# A nanobody against a bacterial stress protein

The target is a bacterial stress protein, or possibly one domain of it: MVEHLVILKFKPGTTSEQLETFLESAWGLRDKIEGIVDLSAGANYTERSQGFTHGVCVRFTDKAALDHYLPHPAHVEVVENCIKPIVDDIIVIDYEF

The starting binder is a nanobody: QVQLVESGGGLVQAGDSLRLSCAASGLTFSDYIMGWFRQAPGREREFVASIFGGRGYIYGTDSVKGRFAISRDNAKNTMYLQMNSLKPEDTAVYYCAAVLRYRIFFSDGYWGQGTQVTVSS

The two are predicted to dock like this:
């Protein structure tokens, strides 16, 4: 399996509506893309985040499933329409288990 | 320096087919998510197709999905968009784009100059 861990920092002035849209769109990917074992997304509630306020965790069956997820239209729409306009920084960790 | 060059556009009649090519230099094709976008006059640029990891996708209505196909030839560092049964609403400038798989945003990637496709009725 592959764990795809994403943490996000957003631009000053990002609205709560934009964040809600991002989270809903990210959660929606679970049902639109094959090879996802599980998905979660949420706002950080702790202090050790260094300004990163949100996380997305996606678990895939294997590396090929992650590779097919990246170009998938549902994923492209989320990243270009929901994330890119508001994102300041992203950190990604991918690992096998 | 990365360059993407589109070719294969032109003026055609409704019902015709075209094959667009995107030749890439200065990149290793297998490391990039490749995509096609199009922009009609007075409209926003829209996503059409993408390919990575041996898997290609077509975006849009069922009509577009049934008429378009994306492919790549890694040995030639070239991506293709096959467009069949063309309709006047397919008239647009078609752009190829490339982004490193871990960068994910096409808007931050490399873009070609575009190739015009015009479909007359």
């Amino acid at each position: 399996m592959v764990e795809h861990l994403v943490i996000l920092k957003f631009k000053p002035g990002t609205t709560s509506e934009q964040l809600e849209t991002f989270l809903e769109s990210a959660w929606g990917l679970r049902d639109k893309i094959e090879g996802i074992v599980d998905l979660s997304a949420g706002a950080n509630y702790t202090e050790r985040s260094q300004g990163f306020t949100h996380g997305v965790c996606v678990r895939f069956t294997d590396k090929a499933a992650l590779d097919h997820y990246l170009p998938h239209p549902a994923h492209v729409e989320v990243v270009e329409n929901c994330i890119k306009p508001i994102v300041d920084d992203i950190i990604v960790i991918d690992y096998e288990f | 320096q990365v360059q993407l060059v589109e070719s294969g556009g032109g003026l055609v009649q409704a019902g015709d087919s075209l094959r667009l090519s995107c030749a890439a230099s200065g990149l290793t094709f297998s490391d990039y998510i490749m995509g096609w976008f199009r922009q009609a006059p007075g409209r926003e640029r829209e996503f059409v197709a993408s390919i990575f990891g041996g898997r290609g996708y077509i975006y849009g209505t069922d009509s577009v999905k049934g008429r378009f196909a994306i492919s790549r030839d890694n040995a030639k560092n070239t991506m293709y968009l096959q467009m069949n049964s063309l309709k006047p609403e397919d008239t647009a400038v078609y752009y190829c784009a490339a982004v490193l798989r871990y960068r994910i945003f096409f808007s931050d990637g490399y873009w070609g100059q575009g190739t015009q496709v015009t479909v007359s009725s």

The site is largely helical. Target L70, P71, P73, V76 and V79 form a nonpolar stretch, flanked by D67 and H68 at one end and E77, E80 and K84 at the other, with strand residues nearby. The binder's CDR1 and CDR2 loops gather around target P71, while CDR3 reaches from target D67 to K84.

Numbering runs sequentially along each chain and follows no antibody scheme. All structures and outcomes here are predictions from a structural model, plausible but untested by experiment.

## The D67 and H68 flank

The first design swaps I to W at position 51 and R to H at position 101. Binder I51 only grazes target P71, while R101 forms a salt bridge with target D67. The design ranks far lower than the start. Neither new residue keeps a steady contact, and binder G53 loses its backbone hydrogen bond to target H68. The lost charge pair and the bulky tryptophan may both contribute.

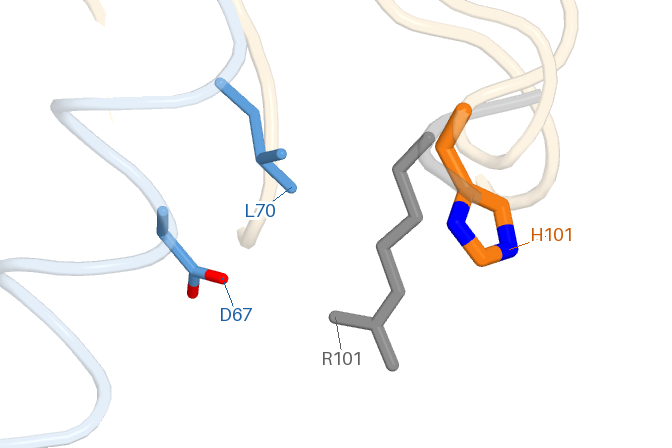
R to H at position 101 near target D67 and L70, with the old side chain gray, the new one orange and target residues blue. Each close-up shows one of several predicted models, with close polar atoms joined by dashes; the text follows the consensus of the predictions, so the two can differ.

The next design swaps G to N at position 53 and F to A at position 105. The glycine's backbone bonds to target H68, and the phenylalanine lies against target V79, I83, K84, V87 and I90. Predicted affinity is lower. Binder N53 hydrogen bonds to target D67 and other contacts appear elsewhere, but the alanine reaches only target K84. Lost nonpolar packing may outweigh the gains.

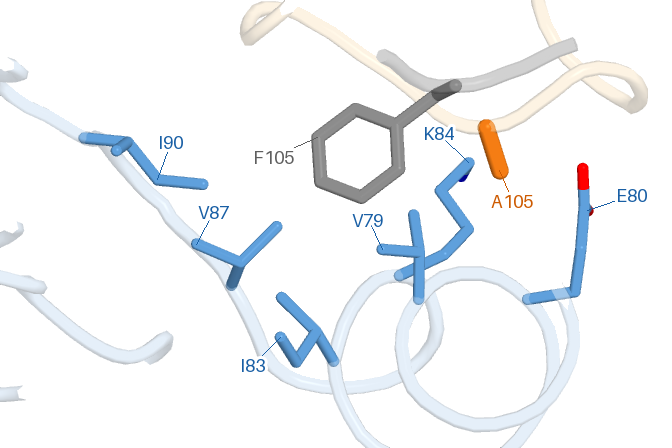
F to A at position 105, with target V79, I83, K84, V87 and I90.

Again from the start, R to T at position 55 comes with S to Y at position 107. The arginine rests on target H68, and the serine bonds to target E80 through both backbone and side chain. The pair is predicted to diminish binding sharply. No reliable binding geometry emerges, so neither swap can be singled out.

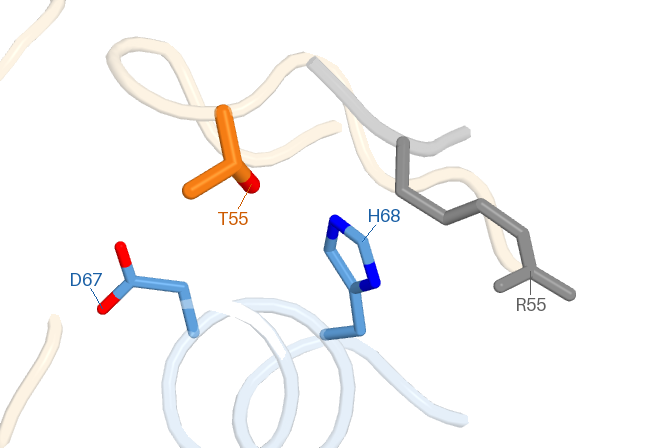
R to T at position 55, overlaid on the earlier pose beside target D67 and H68.

Another design combines G to P at position 53 with R to Y at position 55, replacing two partners of target H68. It ranks far lower, and its placement is uncertain. Proline restricts the backbone and lacks an amide hydrogen, which could disturb CDR2, though the tyrosine may also matter.

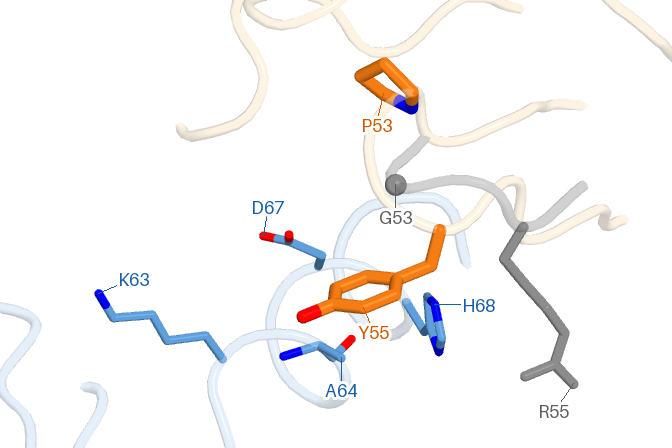
G to P at position 53 and R to Y at position 55, overlaid on the earlier pose near target D67 and H68.

## The nonpolar stretch and the E80 flank

F to Y at position 106 alters a residue whose ring sits on target V76 and whose backbone bonds to target E80. Predicted affinity is far lower, and the model finds no convincing arrangement. One possibility is that the added hydroxyl lacks room or a polar partner.

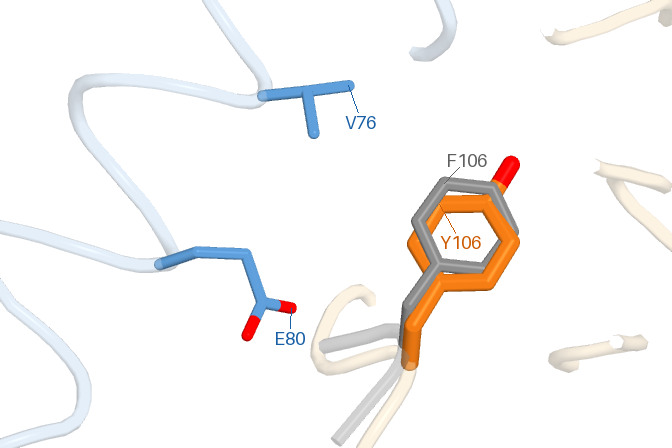
F to Y at position 106, with target V76 and E80.

In CDR1, I to W at position 33 enlarges a side chain that touches target L70 and P71. This design ranks far lower. The tryptophan meets target P71 and V76 but leaves L70. Although binder Y57 and Y102 gain contacts, binder F47, S50 and G53 lose some, suggesting that the large ring displaces its neighbours.

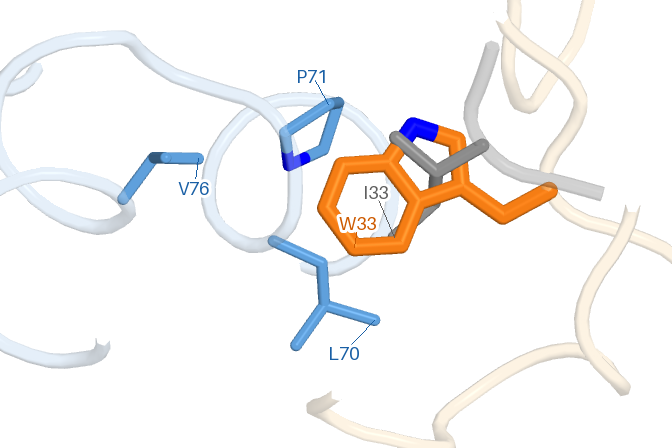
I to W at position 33, with target L70, P71 and V76.

F to L at position 105 puts an aliphatic group in place of the ring that spans target V79, I83, K84, V87 and I90. The swap is predicted to diminish binding greatly. Without a dependable pose, the contacts cannot explain why.

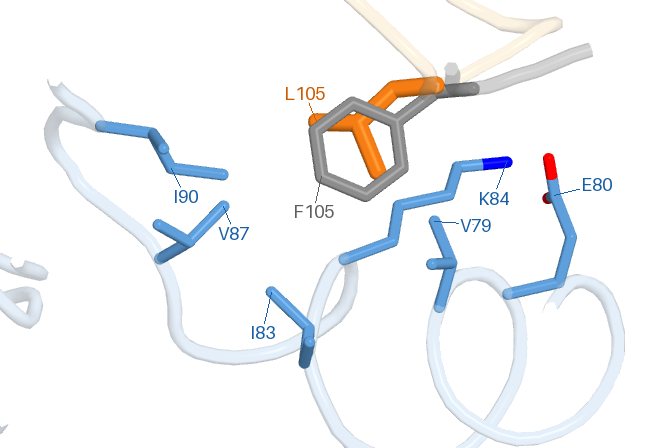
F to L at position 105, with target V79, I83, K84, V87 and I90.

S to I at position 107 and D to Y at position 108 replace, respectively, a hydrogen-bond partner of target E80 and a salt-bridge partner of target K84. Predicted affinity is much lower, and the binder cannot be placed with confidence. Bulky, less polar groups probably suit this charged flank poorly.

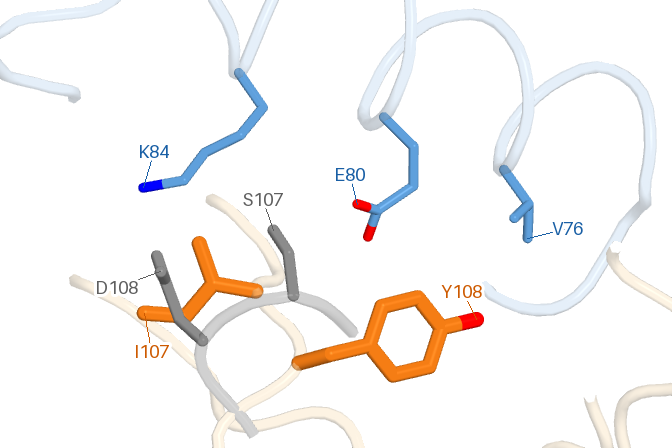
S to I at position 107 and D to Y at position 108, overlaid on the earlier pose near target V76, E80 and K84.

## Between helices and strands

Still from the starting sequence, I to F at position 104 changes a residue that touches only target V79. The design ranks higher and becomes the best design so far, so F104 is carried forward. Its ring contacts target L70 and H75 in the helices and H4, I90 and V92 in the strands. It likely fills a largely nonpolar space that isoleucine leaves open.

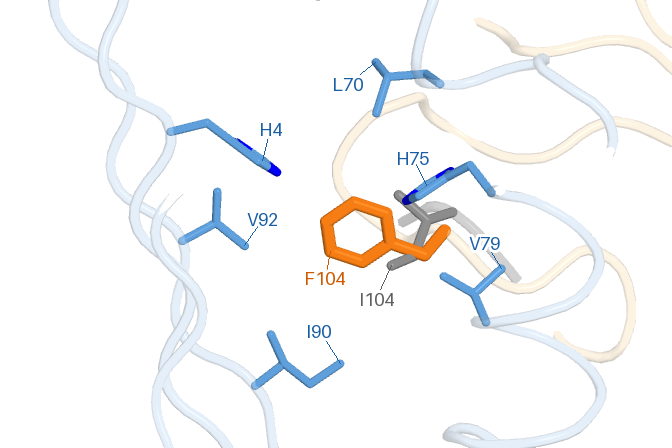
I to F at position 104, with target H4, L70, H75, V79, I90 and V92.

## From H68 along the helices to K84

Y to S at position 57 shortens a side chain that bonds to the backbone of target H68 and lies across H68, P71, H72 and P73. Against the best design so far, predicted affinity is far lower. Serine touches only target P73, and the bond from binder G53 to target H68 disappears. A hydroxyl without the ring apparently supplies neither the reach nor the surface.

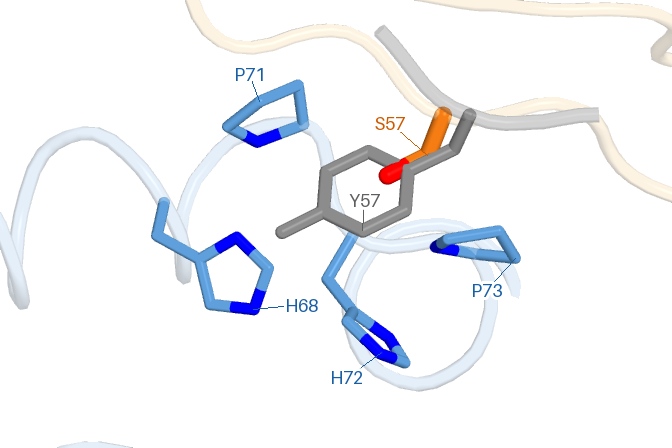
Y to S at position 57, with target H68, P71, H72 and P73.

The next design swaps Y to N at position 59 and F to V at position 105. The tyrosine touches target P73 and hydrogen bonds to E77, while the phenylalanine covers the patch around target V79 and I83. This ranks higher, and both swaps join F104 in the best design so far. Asparagine preserves the tyrosine's contacts, whereas valine keeps only target V79 and K84.

Elsewhere, binder Y102 gains packing against target L70 and binder S107 against target K84, while binder S50, F52 and G53 lose contacts. The binder may settle differently, but the contacts do not clearly explain the gain, and neither swap can be credited alone.

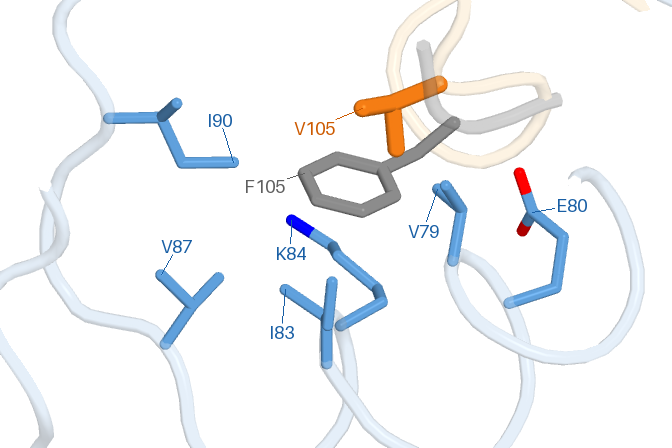
F to V at position 105, with target V79, I83, K84, V87 and I90.

Y to S at position 57 returns in this new background, where the tyrosine covers the same residues and bonds to both the backbone and side chain of target H68. The design ranks far lower. Serine again retains only target P73, while binder N59 loses its packing on target P73 and binder V105 on target K84. The tyrosine may therefore help seat the wider interface.

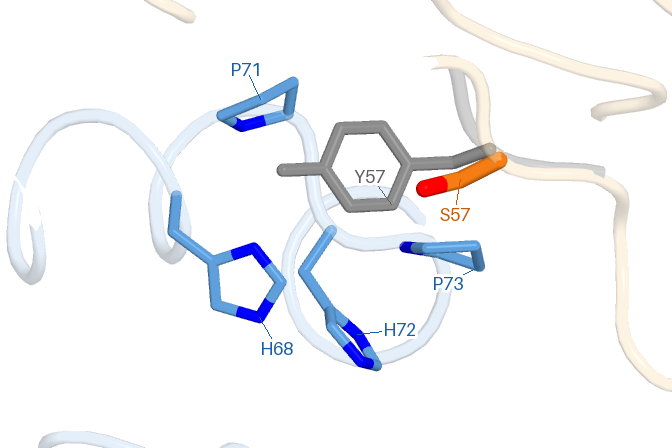
Y to S at position 57, beside target H68, P71, H72 and P73.

V to I at position 105 adds a carbon to the side chain resting on target V79 and K84. Predicted affinity is essentially unchanged, and valine stays. Isoleucine touches the same residues, so its extra carbon seems to add little.

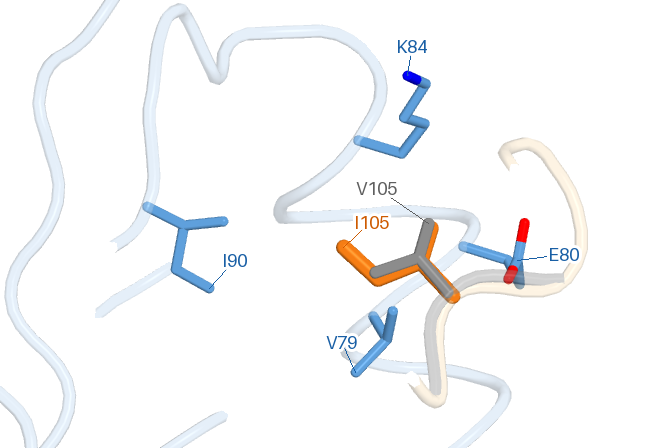
V to I at position 105, with target V79, E80, K84 and I90.

## Around P71 and E80

I to P at position 33 is paired with Y to R at position 57. The isoleucine meets target L70 and P71, and the tyrosine covers target H68 and P71 through P73. Together the swaps are predicted to diminish binding severely, leaving no well-defined complex. Either could spoil the fit around target P71.

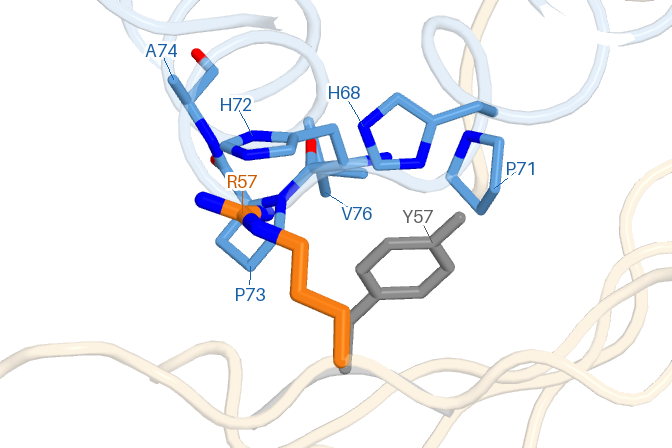
Y to R at position 57, overlaid on the earlier pose near target H68, P71, H72 and P73.

S to P at position 107 replaces a residue that bonds to target E80 and now also leans on K84. The design ranks far lower, with its pose unresolved. Proline has neither a hydroxyl nor an amide hydrogen, so it presumably cannot hold the carboxylate.

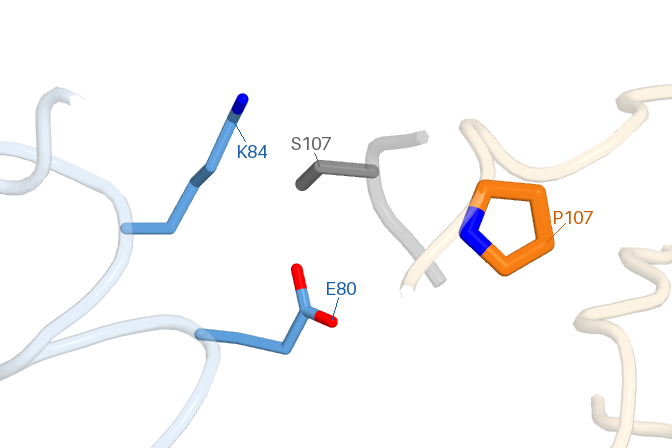
S to P at position 107, overlaid on the earlier pose beside target E80 and K84.

I to F at position 33 and S to K at position 107 change the partners of target L70 and P71 and of target E80 and K84, respectively. Predicted affinity is far lower, and no trustworthy pose results. The ring may crowd the interface, and lysine, though opposite in charge to target E80, may be repelled by K84. These effects cannot be separated.

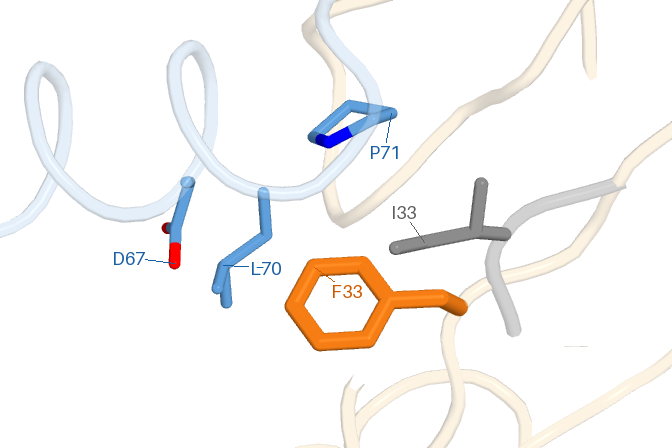
I to F at position 33, with target D67, L70 and P71.

## The interface as a whole

The best design overall carries N59, F104 and V105: QVQLVESGGGLVQAGDSLRLSCAASGLTFSDYIMGWFRQAPGREREFVASIFGGRGYINGTDSVKGRFAISRDNAKNTMYLQMNSLKPEDTAVYYCAAVLRYRFVFSDGYWGQGTQVTVSS

It ranks far higher than the start, and its interface is modelled with confidence.

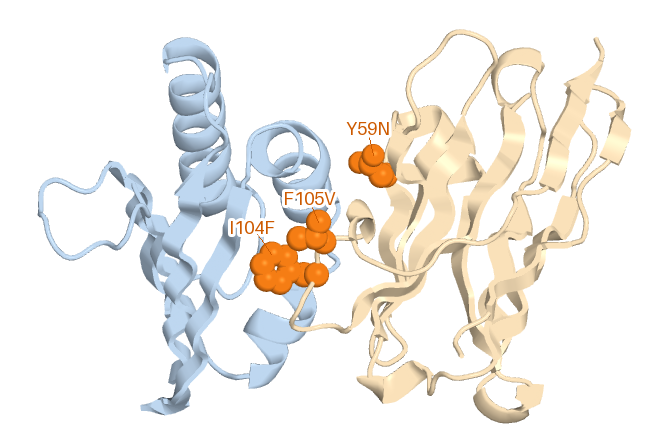
The whole final complex, with the target pale blue, the binder pale orange and the side chains that differ from the start as orange spheres.

The predictions favor an aromatic ring at binder position 104, reaching between the target's helices and strands, and a tyrosine at 57, combining broad packing with hydrogen bonds to target H68. They also favor keeping binder I33 against target L70 and P71, and binder F106 against target V76. At the charged flanks, the preferred design pairs binder R101, S107 and D108 with target D67, E80 and K84, respectively. Alongside binder N59 and F104, valine and isoleucine serve about equally at 105, although leucine fares poorly there in the starting background.

The clearest swaps to avoid are tryptophan at 33, serine at 57, tyrosine at 106 and proline at 107. Bulky residues at 107 and removal of either salt bridge also look unfavorable, though that evidence comes only from paired swaps.